Engineer: What is the target?

Analyst: A DinB family protein from an Actinomycetes bacterium, possibly a single domain of it.

Engineer: Here are the sequences.

Target: MRCTRAATTSSTSAASCDRCAASEPAVSGYVCPECGLDYDTISPSDAVAAVRSFPRRYREKLLGFTDDTADDLDAVVRRRPEPSVWSALEYTAHVRDMLEWMADAIRRMNHEREPTVDWFDPDKRALADRYNDQDPVRVLDGLTAAADRLAVVLRDVDAGDWGRLGDFPWGSRDMLTMARNAVHEGAHHLRDVDRVLRAVVGHPPPPA

Starting nanobody: EVQLVESGGGLVQAGGSLRLSCVASGIDIDDADMAWYRQPPGNERDWVATILGVLTFYADSVKGRFTVSRDNAKNTLYLQMNSLEPEDTATYYCWDEDRDIWGQGTLVTVSS

Co-folded model of the target and the binder:
């Protein structure tokens, strides 16, 4: 699993996500070893509520944190704590693009029979789209749009249809697993944003 | 004044249960990121559980035994602890991550 390996091996610049949520197992009982999220506790309605909360949470982390620094606010959100670790802005842009991609995937799974879903490499996308050069306000607006669209897509799924499949490069996944993966992306990387911001301004992290 | 006040700790036999409460005042915990930590005697503070809106997260050592929840109407965070073990003996703290505010703690002692 590329995203998982990159997270555990400290690969160059990018794969600071511990786990690419798109590749999570289809089986029940998954619990993230890094953040502790238990997939079995996430109902479809929980996924909608969680996804809808991410725009506010990401704005609070990015904008609230920079209000307390002596540094240029724009520079803080772009600062990588190490060359191989994404900035807060890069993590936020990644979540925007992952939620948008998941919204499209789930919408297709709800309307097509076992669609083949293309994947993008998060590291290559971050470099190609120059995430760290983007405008933070526009990135947050984009995350809001992606989250809102995903929430609508999730609410559109009939109760009996959550088992419908999509065909991904790593195997088949059902819509419920994809919804839980989307929640995991938003929740896990929110911690990464907080951790990175604290590191670049010299605040100690909370106890592990 | 912003405060978090834990209560519900005490002495309990192994296998028993306790419910801890963390009452917030001066802030609204609705949608806040809140957590429980514990500090075993002579050790550093360890993460126990987090609540993020409707999502809950648990340390490996407590999952299946502990449940975090909140009652927004009472502005209170809860930790239901079941199947307690002597290794769960610690002072338990609630924490508002967004505001970096800690409670004073409540002691839980689990005897064998």
């Amino acid at each position: 699993m590329r995203c998982t390996r990159a997270a555990t091996t400290s690969s160059t610049s990018a794969a600071s996500c511990d786990r690419c949520a798109a590749s999570e197992p289809a089986v029940s009982g998954y619990v993230c070893p890094e953040c502790g999220l238990d997939y079995d506790t996430i109902s479809p309605s929980d996924a909608v509520a969680a996804v809808r909360s991410f725009p506010r949470r990401y704005r609070e982390k990015l904008l609230g944190f920079t209000d307390d620094t002596a540094d240029d606010l724009d520079a803080v959100v772009r600062r990588r704590p190490e060359p191989s670790v994404w900035s807060a802005l890069e993590y936020t842009a990644h979540v925007r693009d992952m939620l948008e991609w998941m919204a499209d995937a789930i919408r297709r799974m709800n309307h097509e029979r076992e669609p083949t879903v293309d994947w993008f490499d998060p590291d290559k996308r971050a470099l190609a789209d120059r995430y760290n050069d983007q405008d933070p306000v526009r990135v947050l607006d984009g995350l809001t749009a992606a989250a809102d669209r995903l929430a609508v897509v999730l609410r559109d799924v009939d109760a009996g249809d959550w088992g419908r499949l999509g065909d991904f490069p790593w195997g088949s996944r059902d819509m419920l697993t994809m919804a839980r993966n989307a929640v995991h992306e938003g929740a896990h990387h929110l911690r990464d944003v907080d951790r990175v911001l604290r590191a670049v301004v010299g605040h100690p992290p909370p106890p592990a | 004044e912003v405060q978090l006040v834990e209560s519900g700790g005490g002495l309990v036999q192994a296998g028993g249960s306790l419910r801890l409460s963390c009452v917030a005042s001066g802030i609204d915990i609705d949608d806040a990121d809140m957590a429980w930590y514990r500090q075993p005697p002579g050790n550093e503070r360890d993460w126990v559980a987090t609540i993020l809106g409707v999502l809950t997260f648990y340390a490996d050592s407590v999952k299946g035994r502990f449940t975090v929840s909140r009652d927004n109407a009472k502005n209170t965070l809860y930790l239901q602890m079941n199947s307690l073990e002597p290794e769960d003996t610690a002072t338990y703290y609630c924490w508002d991550e967004d505001r970096d505010i800690w409670g004073q703690g409540t002691l839980v002692t689990v005897s064998s």

Where is the site?

Analyst: It spans a target loop, including Val31 and Cys35 to Asp38, and helices carrying Thr41, Asp46, Ala50, Arg57, Val183, Ala187 and Arg191. The binder meets it mainly through CDR2. Numbering is sequential along each chain, not an antibody scheme. All structures and binding effects here are computed, not measured.

Engineer: What does Val54→Ser/Trp95→Met do to the binder?

Analyst: It is predicted to weaken binding greatly. Val54 rests against target Asp46 and Ala49, and Trp95 against target Pro206. The candidate has no reliable pose, and either substitution could be responsible.

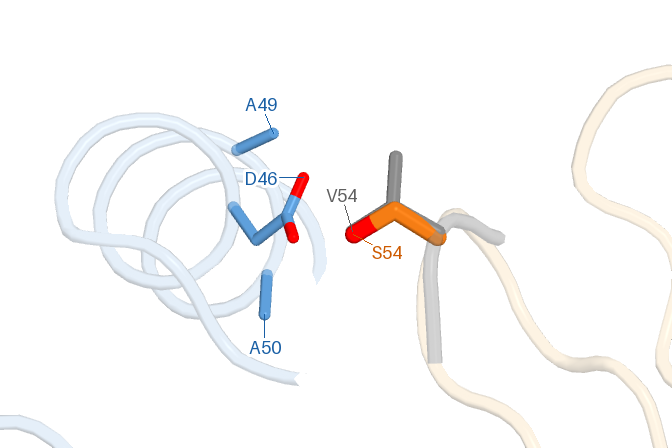
Val54→Ser overlaid on the starting pose near target Asp46, Ala49 and Ala50, with the old side chain gray, the new orange and target residues blue. These views use one predicted model apiece and draw its polar contacts as dashes; the text goes by what most predictions agree on, which may be fewer bonds.

Engineer: And Gly53→Phe/Thr56→Tyr?

Analyst: The modelled interface improves, and this becomes the incumbent. Gly53 only grazes target Arg57, whereas phenylalanine lies against target Ala49 and Ser53. Tyr56 replaces glancing contacts with packing on target Thr41 and a backbone hydrogen bond to Asp38. Both rings plausibly fill unused space, though their contributions aren't separated.

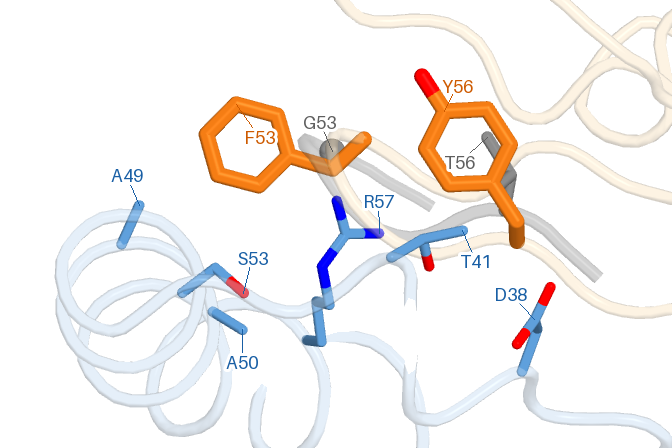
Gly53→Phe/Thr56→Tyr with target Asp38, Thr41, Ala49 and Ser53.

Engineer: What about Phe57→Ser?

Analyst: It underperforms badly in silico, with no dependable pose. The binder's ring covers target Cys35, Gly36, Leu37 and Ala187, a largely nonpolar patch that serine is probably too small and polar to fill.

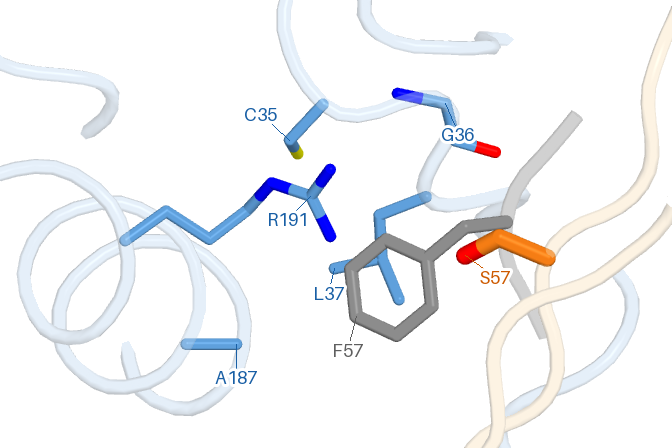
Phe57→Ser with target Cys35, Gly36, Leu37 and Ala187.

Engineer: How does Asp33→Ala/Val54→Asp fare?

Analyst: It is predicted to bind far more weakly, and cannot be placed with confidence. Alanine cannot keep Asp33's salt bridge to target Arg57, while Asp54 would put a negative charge beside target Asp46. Either could hurt.

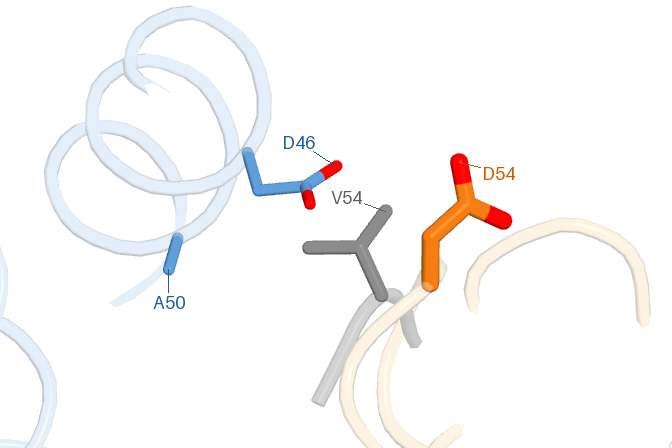
Val54→Asp with target Asp46 and Ala50.

Engineer: Tyr56→Thr/Phe57→Met?

Analyst: The modelled interface deteriorates. Thr56 loses the backbone bond to target Asp38 and the packing on Thr41. Met57 keeps the target loop contacts but no longer reaches Ala187. New contacts elsewhere apparently don't compensate.

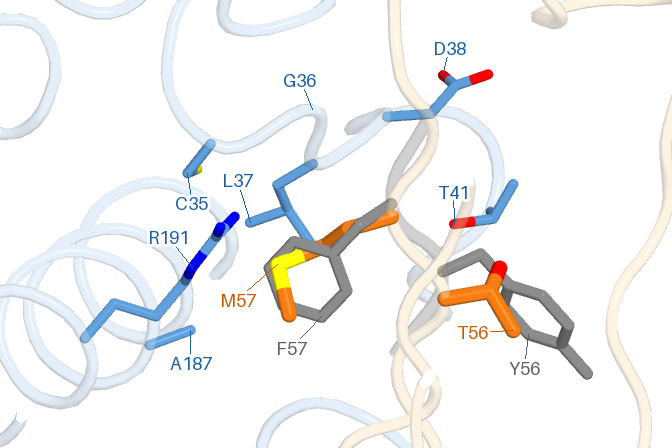
Tyr56→Thr/Phe57→Met with target Leu37, Asp38, Thr41 and Ala187.

Engineer: What happens with Val54→His?

Analyst: Predicted binding weakens sharply. Histidine hardly meets target Asp46, where valine sits snugly. The binder shifts, separating its Tyr37 from target Pro207 and its Phe53 from target Ser53. This spot seems to suit a compact nonpolar group.

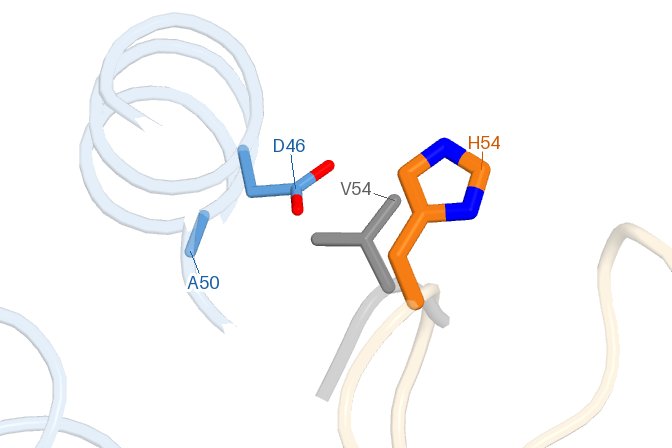
Val54→His with target Asp46 and Ala50.

Engineer: And Phe57→His?

Analyst: That is also predicted to bind much more weakly, without a credible pose. A ring alone seems insufficient: histidine is probably too polar to replace phenylalanine against target Leu37 and Ala187.

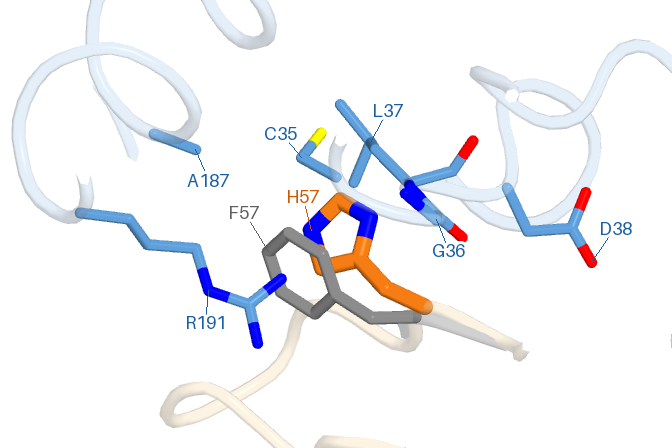
Phe57→His overlaid on the incumbent's pose near target Cys35, Leu37 and Ala187.

Engineer: What does Tyr56→Val give?

Analyst: It underperforms in silico. Valine keeps both the backbone bond to target Asp38 and the packing on Thr41, so the contacts don't explain the drop.

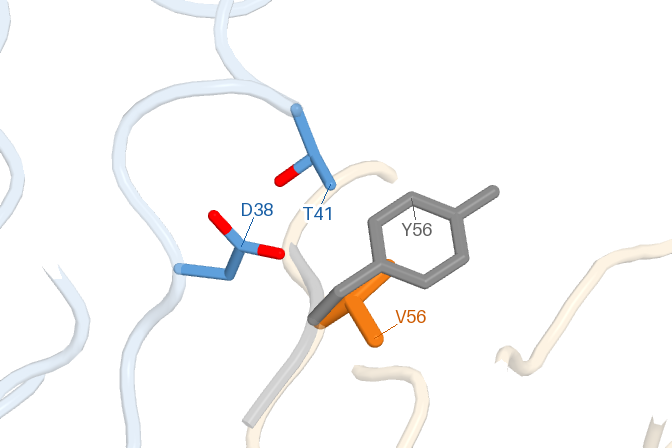
Tyr56→Val with target Asp38 and Thr41.

Engineer: Tyr56→Gln?

Analyst: Predicted binding is about unchanged, and the incumbent stays. Glutamine preserves the same contacts, although binder Phe53 leaves target Ser53. A ring seems unnecessary at position 56; a longer side chain may simply fit better than a short, branched one.

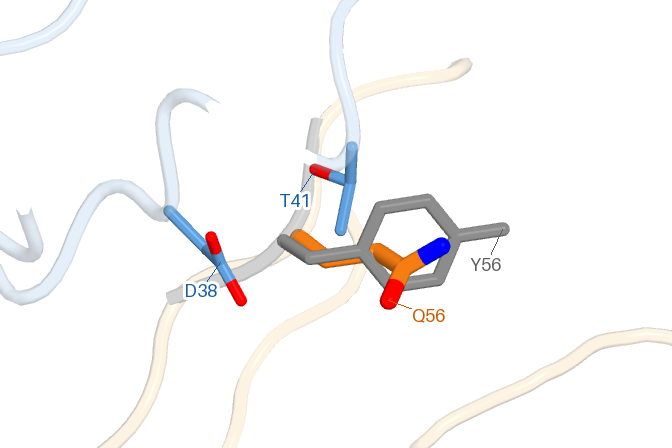
Tyr56→Gln with target Asp38 and Thr41.

Engineer: How about Leu52→Met?

Analyst: It is predicted to bind more tightly and becomes the incumbent. Both residues lie against target Arg57, so no new contact accounts for the gain. Flexible methionine may settle more easily along the arginine.

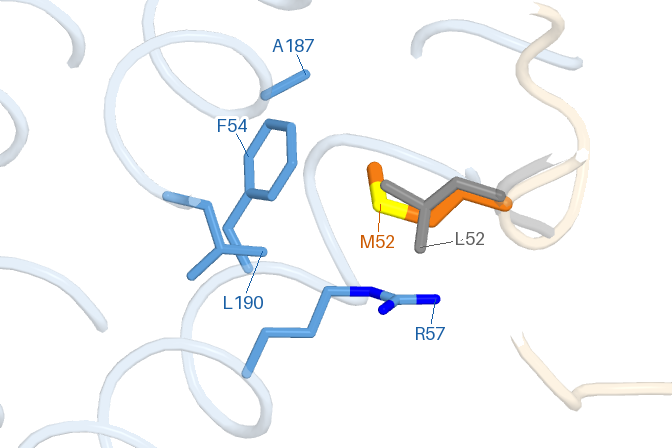
Leu52→Met with target Phe54, Arg57, Ala187 and Leu190.

Engineer: And Phe53→Gly/Phe57→Met?

Analyst: It performs about equally in silico, so the incumbent stands. Gly53 gives up target Ala49 and Ser53, Met57 loses Cys35 and Ala187, and binder Tyr56 loses its contacts. However, binder Trp47 now meets target Cys35 and Arg191, and Met52 reaches target Leu190, which may offset those losses.

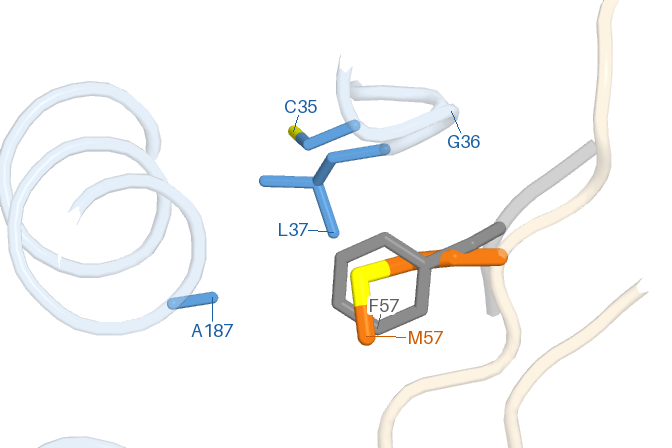
Phe57→Met with target Cys35, Gly36, Leu37 and Ala187.

Engineer: What about Tyr58→Glu?

Analyst: This substitution is predicted to weaken binding. The backbone bond to target Gly36 survives, and glutamate touches Val31. But it brings a negative charge near target Asp38, where tyrosine packs, so repulsion is a likely cause.

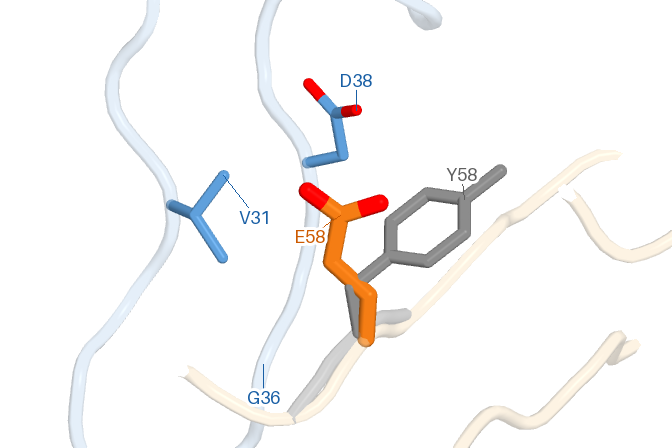
Tyr58→Glu with target Val31, Gly36 and Asp38.

Engineer: Met52→Glu/Phe57→Met?

Analyst: The modelled interface deteriorates markedly. Glu52 forms a salt bridge with target Arg57, but Met57 loses target Cys35 and Ala187. The backbone bonds from binder Tyr56 and Tyr58 to the target loop both vanish. That loosening may outweigh the charge pairing, though neither substitution can be blamed alone.

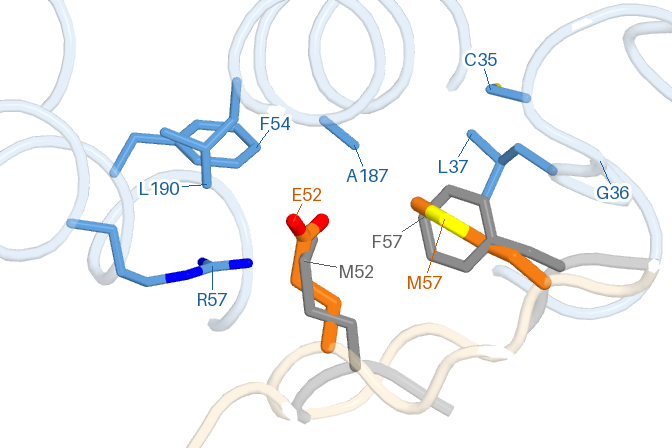
Met52→Glu/Phe57→Met with target Gly36, Leu37, Arg57 and Ala187.

Engineer: What does Leu55→Ser do?

Analyst: It underperforms severely in silico, leaving no trustworthy pose. Leucine nestles among target Leu37, Ile42, Ala50 and Val183. Serine would presumably leave that hydrophobic pocket largely empty.

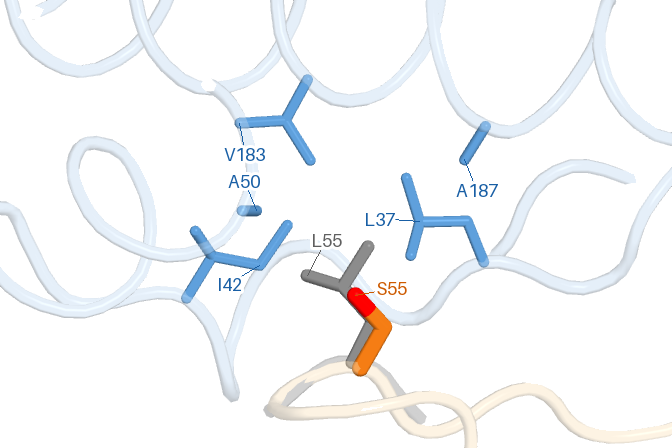
Leu55→Ser overlaid on the incumbent's pose near target Leu37, Ile42, Ala50 and Val183.

Engineer: And Met52→Glu/Tyr58→Ile?

Analyst: The pair is predicted to strengthen binding and becomes the incumbent. Glu52 keeps methionine's packing on target Arg57 and adds salt bridges to both Arg57 and Arg191. Ile58 trades target Asp38 for nonpolar Val31, retaining the Gly36 backbone bond, and binder Phe57 now also touches Arg191. Both substitutions suit their surroundings, but the gain belongs to the pair.

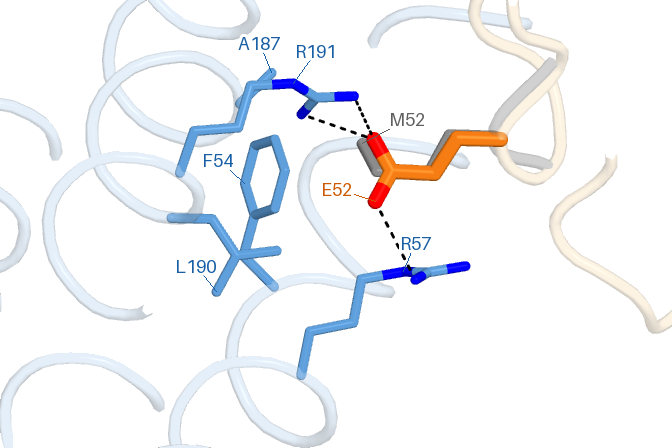
Met52→Glu with target Arg57, Leu190 and Arg191.

Engineer: How does Tyr56→Thr/Ile58→Tyr compare?

Analyst: It is predicted to bind far more weakly. Thr56 keeps the backbone bond to target Asp38 and hydrogen-bonds to Thr41, while Tyr58 moves from target Val31 to Asp38. Binder Glu52 loses its packing and salt bridge with target Arg57, suggesting that these positions influence how the whole CDR2 sits.

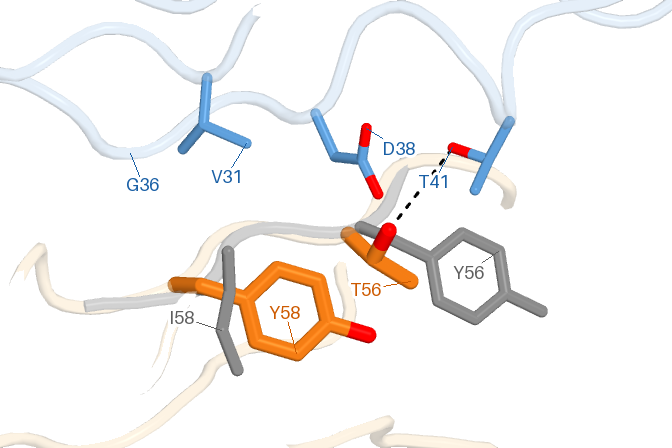
Tyr56→Thr/Ile58→Tyr with target Val31, Gly36, Asp38 and Thr41.

Engineer: Ile58→Gln?

Analyst: The modelled interface deteriorates. Glutamine keeps the contacts with target Val31 and Gly36 and adds a hydrogen bond to Asp38. That bond may not repay the cost of shedding water, and isoleucine may match Val31 better.

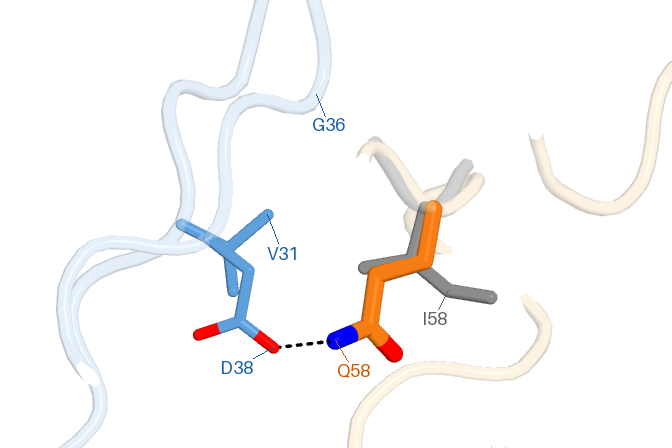
Ile58→Gln with target Val31, Gly36 and Asp38.

Engineer: Which design comes out best?

Analyst: The one carrying Leu52→Glu/Gly53→Phe/Thr56→Tyr/Tyr58→Ile. It is predicted to bind far more tightly than the start, with a confidently modelled interface.

Final nanobody: EVQLVESGGGLVQAGGSLRLSCVASGIDIDDADMAWYRQPPGNERDWVATIEFVLYFIADSVKGRFTVSRDNAKNTLYLQMNSLEPEDTATYYCWDEDRDIWGQGTLVTVSS

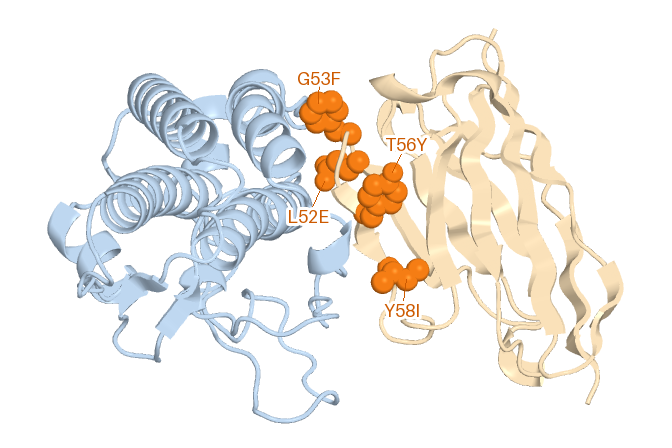
The final complex, with the target pale blue, the binder pale orange and the changed side chains as orange spheres.

Engineer: So what does this target want from a binder?

Analyst: The predictions favor a CDR2 with a nonpolar core: compact Val54 against target Asp46 and Ala50, Leu55 in the hydrophobic pocket, and Phe57 over target Leu37 and Ala187. Methionine at 57 holds level only alongside Gly53; otherwise the favored design has Phe53 against target Ala49 and Ser53.

Binder positions 56 and 58 grip the target loop through backbone bonds, with tyrosine or glutamine preferred at 56 and isoleucine at 58. The best design also offers acids to the target's arginines: Asp33 to Arg57, and Glu52, which succeeds together with Ile58, to both Arg57 and Arg191.

The predictions argue against serine at 55 or 57, histidine at 54 or 57, short branched residues at 56, and negative charge near target Asp38 or, less certainly, Asp46.